# Side-chain changes in a nanobody against ribosomal protein uL3

An arginine on a loop stands out in a site otherwise built from strands, where hydrophobic side chains lie among a few polar and charged ones. The site belongs to the target, large ribosomal subunit protein uL3 from Corynebacterium efficiens, and the binder is a nanobody (VHH).

Target sequence: MSENEIKGILGTKLGMTQIFDEENRVIPVTVVEAGPCVVSQIRTVETDGYNAIQIAYGEIDPRKVNQPLTGHFKKAGVTPRRHVTEIRMDDVSGYEVGQDVTVEIFNDVKFVDVTGTSKGKGYAGAMKRHGFAGQGAGHGNQAAHRRVGGIGAAATPGRIFKGKRMAGRMGNDRVTTQNLKVQKIDADANLILIKGAIPGNRGGIVTVKTAVKGGAHA

Starting nanobody: QVQLVESGGGMVQPGGSLRLSCAASGFTFSYSSMSWVRRAPGKGPEWVSTIGFLFSTTYYADSVKGRFTISRDNAKNTLYLQMNSLKPEDTALYYCAREDDFIDAPEPEVHWGQGTQVTVSS

This is the structural model for those sequences.
Amino acid sequence: MSENEIKGILGTKLGMTQIFDEENRVIPVTVVEAGPCVVSQIRTVETDGYNAIQIAYGEIDPRKVNQPLTGHFKKAGVTPRRHVTEIRMDDVSGYEVGQDVTVEIFNDVKFVDVTGTSKGKGYAGAMKRHGFAGQGAGHGNQAAHRRVGGIGAAATPGRIFKGKRMAGRMGNDRVTTQNLKVQKIDADANLILIKGAIPGNRGGIVTVKTAVKGGAHA
Amino acid sequence: QVQLVESGGGMVQPGGSLRLSCAASGFTFSYSSMSWVRRAPGKGPEWVSTIGFLFSTTYYADSVKGRFTISRDNAKNTLYLQMNSLKPEDTALYYCAREDDFIDAPEPEVHWGQGTQVTVSS
């Protein structure tokens, strides 16, 4: 009987870390600032030929917004935002322009699809990819929280900008990783913890949506 | 530009209490793990305590566990260390530190304040 209600939010990949579950097992997670977003426009089949909400994320100084975008946000009655995307869904009747969209939309969501821009394929990207995934999935790292002065020691320095001058732009494709587990939400901090890796670099903008194929793992 | 300014140090007798503060600016305080580190005369740095940004999880060195309490006020961008039952061994310059504990950081960076002196002497 339950419908797969589509929910979506824009956010920022903050980085990967490790947390402990109720059984003290180490879980690698990606920490995402998810929203807050505002609804800046609503698309309907009657007006636009499809149903969607447009959400906007990342407040900016109104003086730095160009004139066409200033008019758009003024018409919507909201302050300007840096990033905008559409979330297509079957029914938009529960949304209003100016409405806040926060990470709490995912409180009852177990699995998400995350879309971002793929990482570069240069030396820095390759080095981080090898060390990154292995470190984030590590077992036996519980002792790291007990070491004196060891809190930040896990990071591997990289020579990260050599490939970014001209050819390093190969990683600008949009990538969606599907069916990632929502490990935990911190609504007060606007954080969602997603098990495993997600597309994009630290600081990259991502879209988090309810998983198309999620929820049916039993 | 990251700035960390410690305060609240001073002289106190053994068994006394002090509360250290660290005012932070130049970064998103609420998304950073914060630590206290101390340097006793003639010794290298010793980690004292850390408070994480995820769920405010706290960690303590064995030498201070039960006597010191780390806390933070994200609305004021301020880190605290409540120090009770102070001992002469606690005499040190106390530093506030911001650590990037994300494992995918390209370069680990630790930012330090200038420190505040704590002297425990009879």
């Amino acid at each position: 009987m339950s419908e797969n209600e589509i929910k979506g939010i824009l956010g920022t990949k903050l980085g990967m870390t490790q947390i402990f579950d109720e059984e003290n097992r180490v879980i690698p997670v990606t920490v995402v600032e998810a929203g807050p977003c505002v609804v800046s426009q609503i698309r309907t089949v009657e007006t636009d030929g499809y149903n969607a909400i447009q959400i906007a994320y990342g407040e900016i100084d109104p003086r730095k917004v160009n004139q066409p975008l200033t008019g758009h946000f003024k018409k919507a009655g909201v302050t300007p935002r840096r990033h905008v995307t559409e979330i297509r869904m079957d029914d938009v009747s529960g949304y209003e322009v100016g409405q806040d969209v926060t990470v709490e939309i995912f409180n009852d969501v177990k699995f998400v699809d995350v879309t971002g821009t793929s990482k570069g394929k240069g030396y820095a990207g390759a080095m981080k990819r090898h060390g990154f995934a292995g470190q984030g999935a590590g077992h036996g790292n519980q002792a790291a929280h007990r070491r004196v002065g060891g809190i930040g020691a896990a990071a591997t320095p990289g020579r990260i900008f050599k490939g970014k001058r001209m050819a390093g732009r190969m990683g600008n494709d949009r990538v969606t990783t599907q069916n990632l587990k929502v490990q935990k939400i911190d609504a007060d901090a606007n954080l969602i913890l997603i098990k495993g890796a997600i597309p994009g670099n630290r600081g990259g903008i991502v879209t988090v949506k309810t998983a198309v194929k999620g929820g049916a793992h039993a | 530009q990251v700035q960390l300014v410690e305060s609240g140090g001073g002289m106190v007798q053994p068994g006394g209490s002090l509360r250290l503060s660290c005012a932070a600016s130049g970064f998103t305080f609420s998304y950073s793990s914060m630590s206290w580190v101390r340097r006793a005369p003639g010794k290298g740095p010793e980690w004292v305590s850390t408070i994480g940004f995820l769920f405010s999880t706290t960690y303590y060195a064995d030498s201070v566990k039960g006597r010191f309490t780390i806390s933070r006020d994200n609305a004021k961008n301020t880190l605290y260390l409540q120090m009770n039952s102070l001992k002469p061994e606690d005499t040190a310059l106390y530093y506030c530190a911001r650590e990037d504990d994300f494992i995918d950081a390209p370069e680990p960076e630790v930012h330090w304040g200038q420190g505040t002196q704590v002297t425990v002497s009879s």

Nothing here has been measured: all structures and outcomes are computed predictions. Numbering is sequential along each chain and follows no antibody scheme. Mutations always refer to the binder, and each variant is built from and compared with the template, the best design so far.

## 1. F55E and P108F

Binder Phe55 in CDR2 rests against target Lys184, Asp186 and Leu193, while Pro108 in CDR3 has no stable partner. The predicted binding call for F55E with P108F is a large loss. The nanobody can no longer be placed reliably. Glutamate probably strips cover from target Leu193 and repels Asp186, although P108F may contribute.

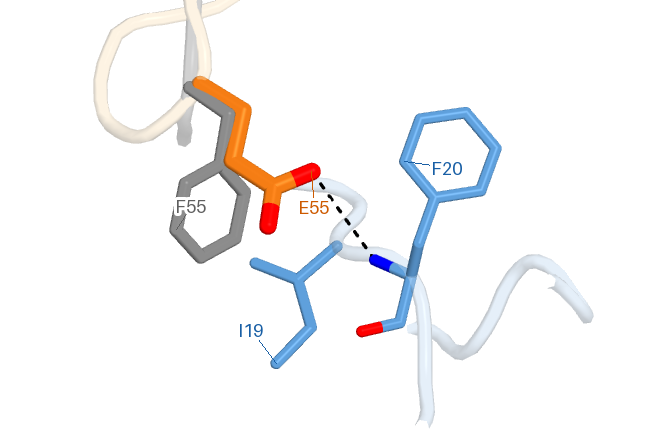
F55E near target Ile19 and Phe20, with the old binder overlaid on the new pose (old side chain gray, new orange, target residues blue). Each close-up shows one of several predicted models, with close polar atoms joined by dashes; the discussion ignores those that don't recur across predictions.

## 2. S30R and Y31H

In CDR1, Ser30 makes no lasting contact. Its neighbor Tyr31 lies against target Leu14, Glu33 and Leu191, hydrogen bonding to Glu33 and the Ala189 backbone. This variant is predicted to bind better and becomes the template. In a shifted pose, binder Arg30 forms a salt bridge with target Glu33, while the histidine keeps the Leu14 contact and Glu33 hydrogen bond. Two polar partners plausibly suit this carboxylate, but their contributions are not separated.

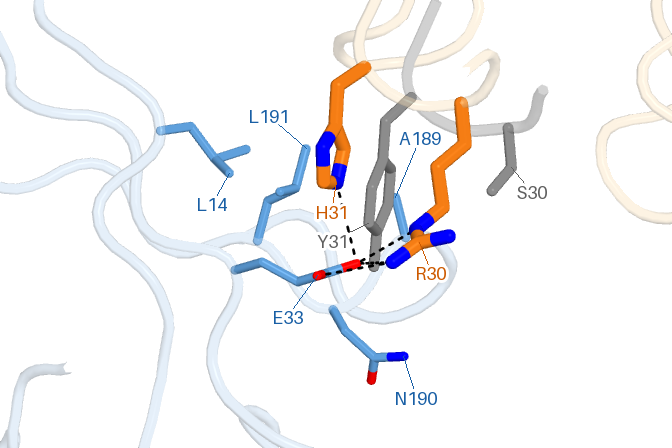
Y31H and S30R with target Leu14, Glu33, Ala189 and Leu191.

## 3. H31L and F102A

Binder His31 engages target Leu14 and Glu33, and Phe102 in CDR3 covers target Leu14, Gly15, Met16, Val31 and Arg202. Carrying H31L and F102A, the binder is expected to attach far less firmly. No dependable pose emerges. Leucine cannot supply histidine's hydrogen bond and alanine cannot fill the ring's space, so either could be responsible.

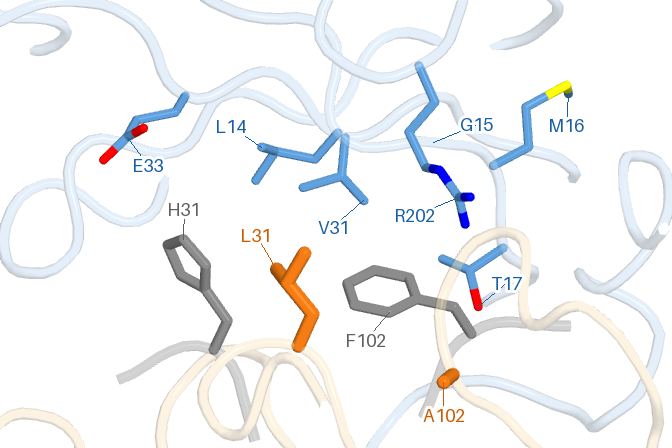
F102A and H31L with target Leu14, Met16, Val31, Glu33 and Arg202.

## 4. T50S, L54R and D104Y

In CDR2, Thr50 lacks a steady partner and Leu54 touches target Val31. Asp104 in CDR3 meets target Gly15, Met16 and Arg202 and hydrogen bonds to the Met16 backbone. Computed against the template, the outcome is strongly negative for binding. The placement becomes uncertain. A charge on a hydrophobic patch and a bulky ring in place of a compact hydrogen bond acceptor are both plausible causes.

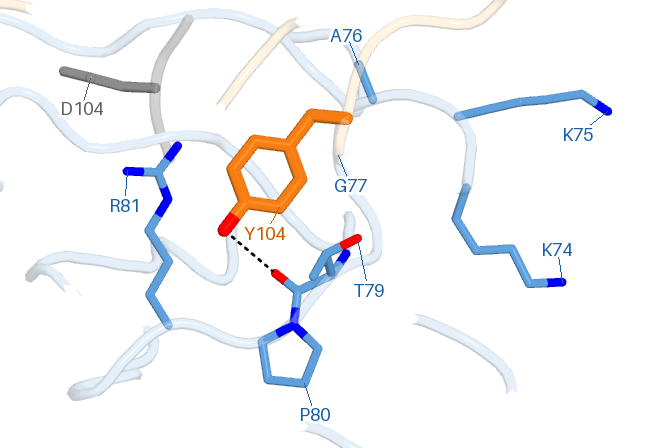
D104Y near target Lys74, Lys75 and Arg81, with the old binder overlaid on the new pose.

## 5. S35Q, I103F and V110R

Ile103 in CDR3 contacts target Met16, and their backbones share a hydrogen bond. Ser35 in CDR1 and Val110 in CDR3 have no consistent contacts. The variant brings no predicted gain or loss and is set aside. The pose shifts, and binder Phe103 keeps the backbone bond while reaching target Thr17, His130, Ala153 and Ala154. Binder Arg110 hydrogen bonds to target Gln142 but approaches Arg146, where repulsion may offset the added packing.

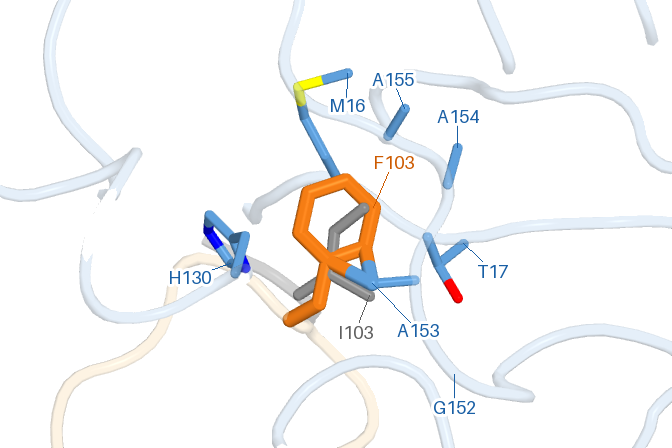
I103F with target Met16, Thr17, His130 and Ala153.

## 6. D101L and V110P

Asp101 in CDR3 only grazes target Thr17, and binder Val110 is unengaged. The modelled binding call is no change, so the template stays. In a shifted pose, binder Leu101 meets target Ile151 and Gly152 and bonds to Thr17 through its own backbone, while the proline touches target Gly134. Binder Asp100 loses its salt bridge to target Arg202, perhaps balancing these additions.

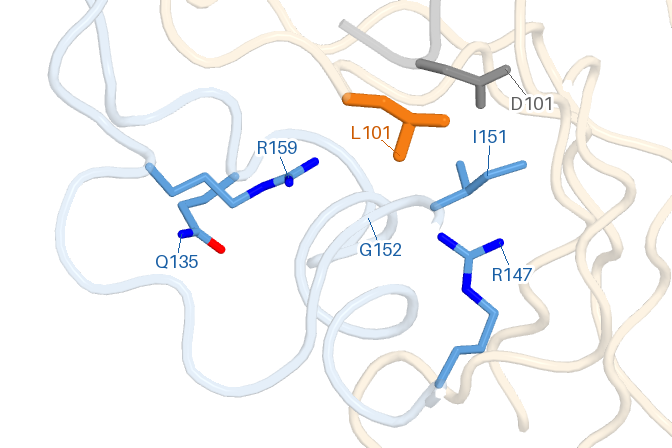
D101L with target Gln135, Ile151 and Gly152.

## 7. D100L and D101I

Both aspartates lie in CDR3, the first paired with target Arg202 and the second brushing Thr17. This variant is predicted to bind about as well as the template and is not kept. The pose moves, the salt bridge disappears, and the backbone of binder Ile101 bonds to target Thr17. Neither acidic side chain appears essential.

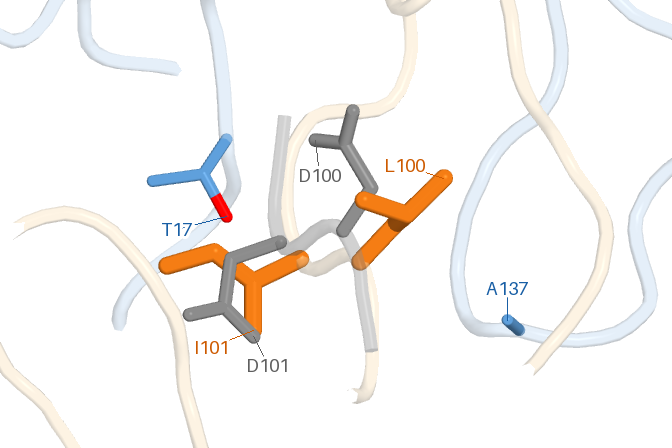
D101I and D100L near target Thr17 and Ala137, with the old binder overlaid on the new pose.

## 8. S33T, S56G and D101P

Ser33 in CDR1 and Ser56 in CDR2 have no stable partners, and binder Asp101 skims target Thr17. With these three mutations, the binder is expected to attach more firmly, making this the template. The new residues add no contacts, and as the pose shifts binder Phe55 loses a backbone hydrogen bond to target Asp186. The contacts do not explain the gain, though proline might stiffen CDR3 usefully.

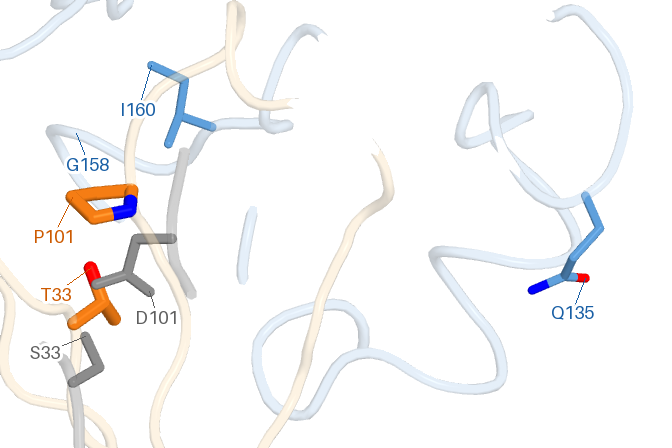
D101P and S33T with target Gln135, Gly158 and Ile160.

## 9. H31Y, T33S and P101D

Three starting residues return. Binder His31 contacts target Leu14 and Glu33, binder Thr33 is unengaged, and the proline grazes target Thr17. Computed against the template, the result is negative for binding. In a different pose, the tyrosine regains target Leu191 and the Ala189 backbone. More contacts therefore need not mean a better design, although the cost cannot be assigned to one reversion.

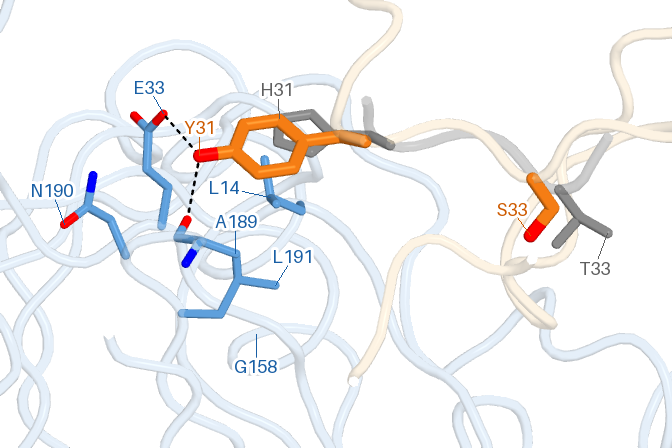
H31Y and T33S with target Leu14, Glu33, Ala189 and Leu191.

## 10. P101N and A105G

In CDR3, Pro101 lightly touches target Thr17, and Ala105 sits at the edge of target Phe161 and Arg202. The variant is dropped, with weaker predicted binding. The pose shifts and binder Asn101 meets target Val148. Both mutations increase backbone freedom, which may make the loop costlier to order.

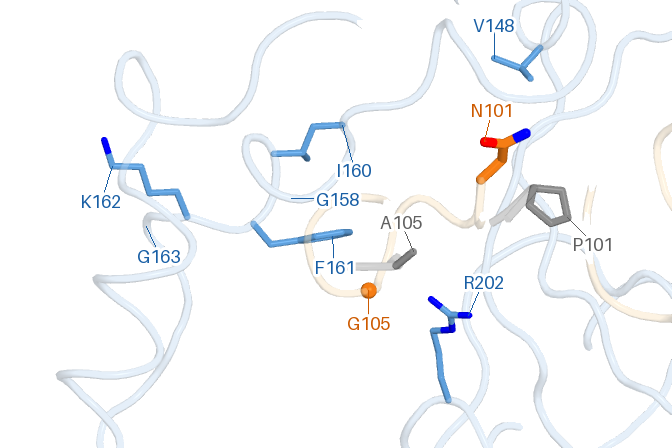
P101N and A105G with target Val148, Phe161 and Arg202.

## 11. P101F and P108D

These CDR3 prolines make only glancing contacts, the first with target Thr17 and the second with target Arg147 and Phe161. The predicted binding call is no change, and the template stands. In a different pose, binder Phe101 lies against target Thr17 and His145, while the aspartate just reaches target Gly131. Aromatic packing may compensate for lost rigidity.

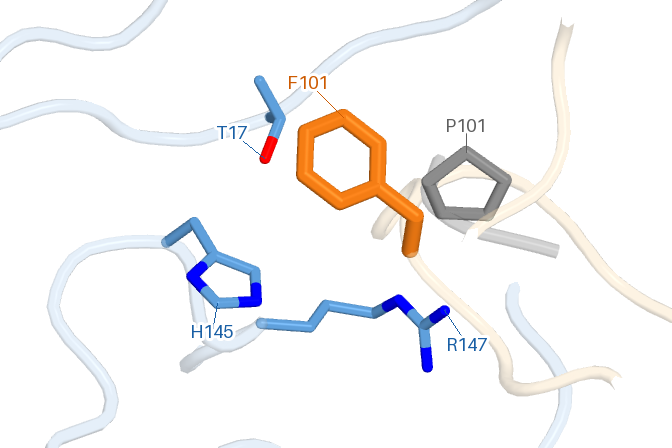
P101F near target Thr17, His145 and Arg147, with the old binder overlaid on the new pose.

## 12. I103L and E107D

Binder Ile103 holds target Met16 through packing and a backbone bond, while Glu107 in CDR3 brushes target Lys162. This variant is modelled to bind about equally well and is not retained. The pose shifts, leaving the aspartate without a partner. Binder Leu103 keeps target Met16 and adds Thr17, Gln18, Ala155, Thr156 and Arg159. The preserved backbone bond may matter more than the extra packing.

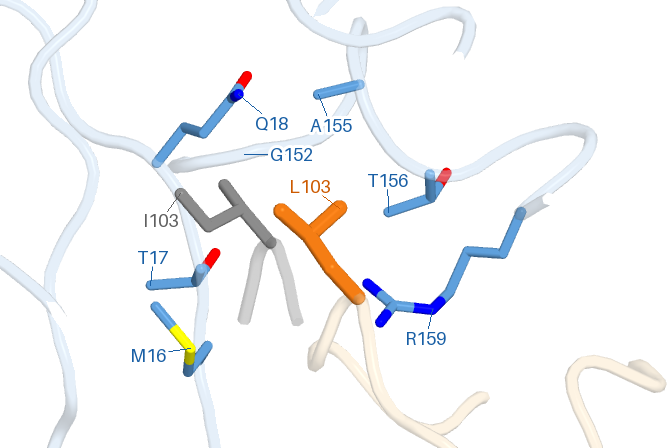
I103L with target Met16, Thr17, Gln18 and Arg159.

## 13. R30S and A105S

Binder Arg30 pairs with target Glu33, and binder Ala105 skims target Phe161 and Arg202. Carrying both serines, the binder is expected to attach less firmly. It adopts a different pose in which its Ser105 hydrogen bonds to target Arg202 and its Ser30 has no partner. The lost salt bridge is the likelier cause, in line with variant 2.

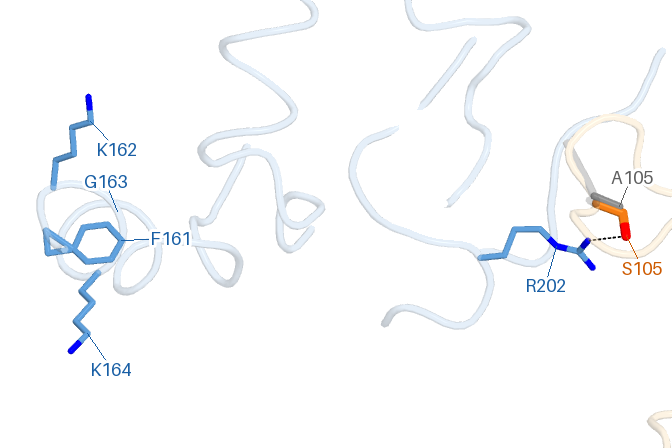
A105S with target Phe161, Lys162 and Arg202.

## 14. E99Y and A105V

Glu99 in CDR3 forms a salt bridge with target Arg147, while binder Ala105 just reaches target Phe161 and Arg202. Computed against the template, the outcome is flat for binding, and neither mutation is kept. In a different pose, the tyrosine has no steady contact and the valine leans on target Arg202. Either the salt bridge contributes little or the new packing makes up for it.

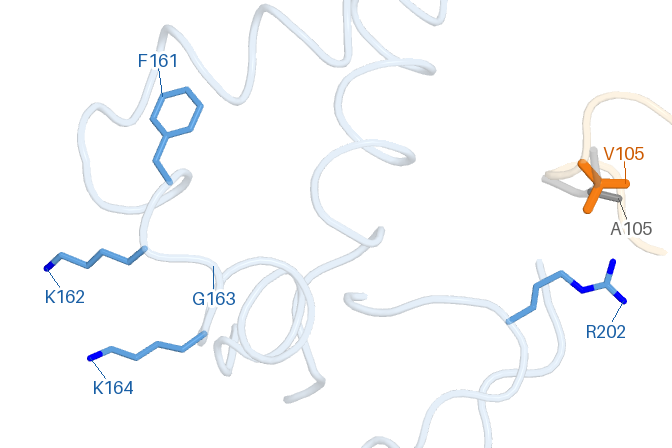
A105V with target Phe161, Lys164 and Arg202.

## 15. L54I and I103L

Binder Leu54 now rests on target Leu193, and binder Ile103 on target Met16. The variant offers no predicted gain or loss, leaving the template unchanged. The pose differs, with the new isoleucine covering target Leu191 and Leu193. The new leucine keeps the backbone bond to target Met16, adds one to Lys128, and meets Thr17, Gln18 and Phe132. Both swaps preserve hydrophobic bulk, which probably explains the tolerance.

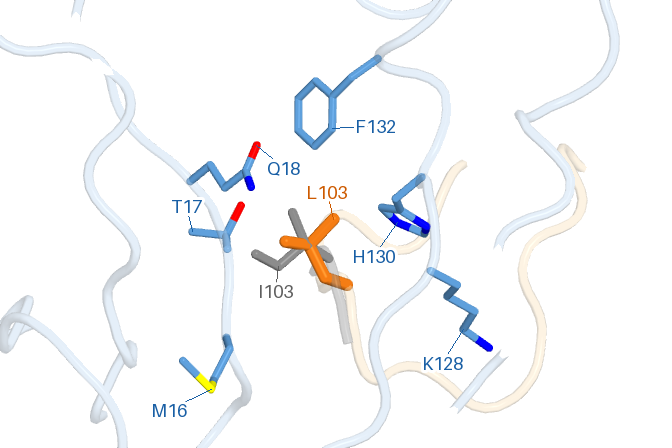
I103L near target Met16, Lys128 and Phe132, with the old binder overlaid on the new pose.

## 16. G52S and D100N

Gly52 in CDR2 has no stable contact, and binder Asp100 pairs with target Arg202. The predicted binding call is a slight gain, and both mutations enter the template. Neither new residue holds the target, but the pose shifts. Binder Phe55 gains target Ile185 and a backbone bond to Asp186, and the backbone of binder Pro101 bonds to target Thr17. Binder Phe102 leaves target Met16 and Arg202. The benefit thus seems indirect.

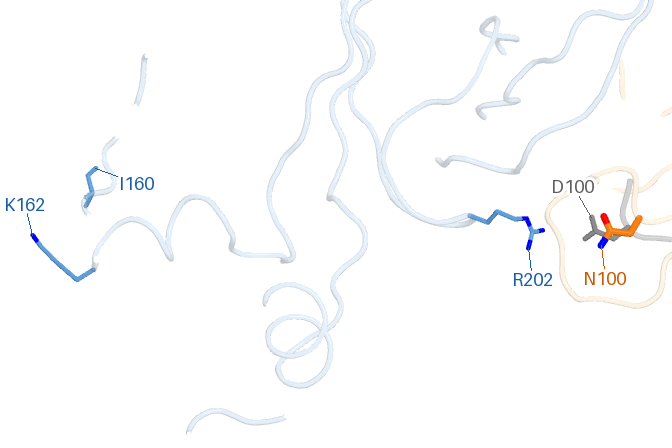
D100N with target Ile160, Lys162 and Arg202.

## 17. F55Q, F102E and A105E

Binder Phe55 spans target Lys184, Ile185, Asp186 and Leu193, binder Phe102 covers target Leu14, Gly15 and Val31, and the alanine touches target Arg202. This variant is predicted to bind far worse. No reliable arrangement is found. Replacing both rings with polar groups likely dismantles the hydrophobic center of the interface, echoing variants 1 and 3.

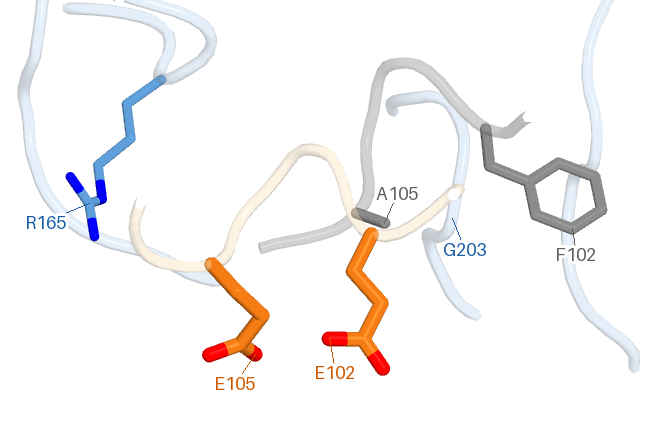
F102E and A105E near target Arg165 and Gly203, with the old binder overlaid on the new pose.

## 18. I103L, A105G and P108S

Within CDR3, Ile103 holds target Met16, Ala105 touches target Arg202, and Pro108 is unengaged. With these mutations, the modelled binder probably attaches less firmly. In a shifted pose, the leucine keeps the backbone bond and the serine bonds to target Thr156, but CDR2 loses contacts with target Ile185, Asp186 and Leu193. Since I103L also appears in neutral variants, a looser CDR3 is the more plausible explanation.

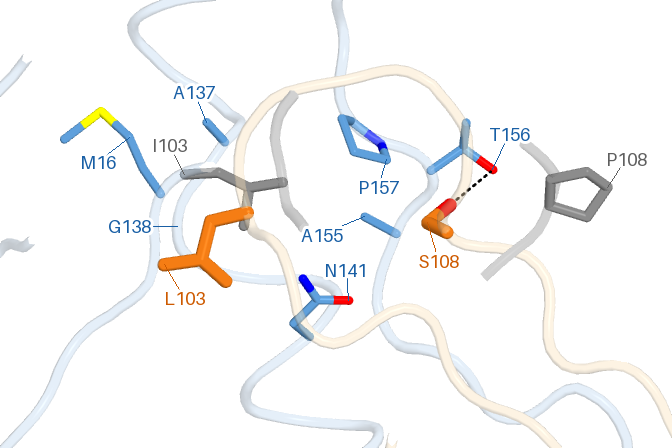
I103L and P108S near target Met16, Thr156 and Pro157, with the old binder overlaid on the new pose.

## 19. H31Y, N100D and P101N

Binder His31 engages target Leu14 and Glu33, binder Asn100 has no partner, and the proline backbone bonds to target Thr17. Computed against the template, the outcome is negative for binding. As the pose shifts, the tyrosine reaches target Ala189 and Leu191 and the aspartate pairs with target Arg202. However, the Thr17 bond is lost, as is the salt bridge from binder Arg30 to target Glu33. Those losses or the missing proline may outweigh the additions.

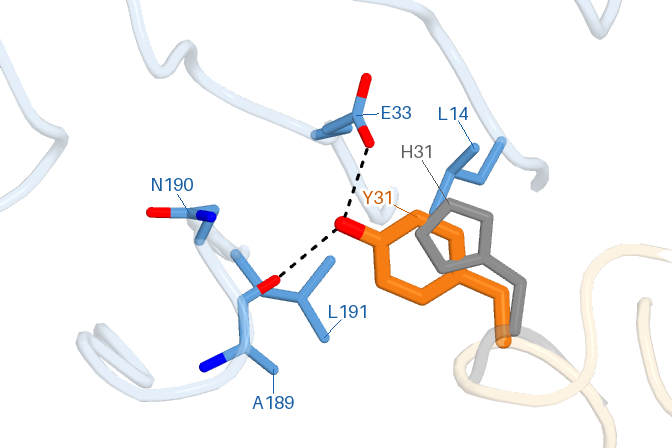
H31Y near target Leu14, Glu33 and Leu191, with the old binder overlaid on the new pose.

## The resulting design and the target's preferences

The best design overall is variant 16, carrying S30R, Y31H, S33T, G52S, S56G, D100N and D101P. Its predicted binding is far better than that of the starting nanobody, and its interface is modelled with moderate confidence.

Final sequence: QVQLVESGGGMVQPGGSLRLSCAASGFTFRHSTMSWVRRAPGKGPEWVSTISFLFGTTYYADSVKGRFTISRDNAKNTLYLQMNSLKPEDTALYYCARENPFIDAPEPEVHWGQGTQVTVSS

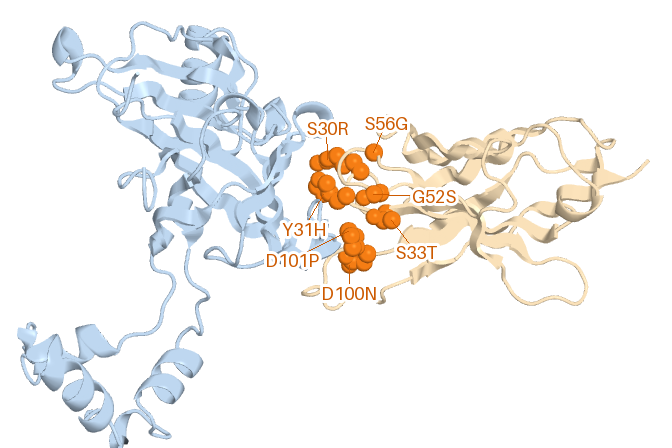
The final complex, with the target pale blue, the binder pale orange and side chains that differ from the start as orange spheres.

The predictions favor two aromatic anchors on the binder: Phe55 over target Lys184 to Asp186 and Leu193, and Phe102 over target Leu14, Gly15 and Val31. Hydrophobic binder residues 53 and 54 extend this cover across target Val31, Leu191 and Leu193. Target Glu33 is best served by binder Arg30 with His31. Binder position 103 keeps its backbone bond to target Met16 as isoleucine, leucine or phenylalanine, while binder Asp104 links that same target backbone to Arg202. Proline at binder position 101 accompanies the best designs, and an acid at 100 appears unnecessary.

Because mutations come in groups, individual roles remain inferred. On that footing, the predictions favor avoiding polar or small replacements for the anchors, charge at binder position 54 combined with bulk at 104, a return to Ser30 or Tyr31, and combinations that loosen CDR3 with glycine at 105.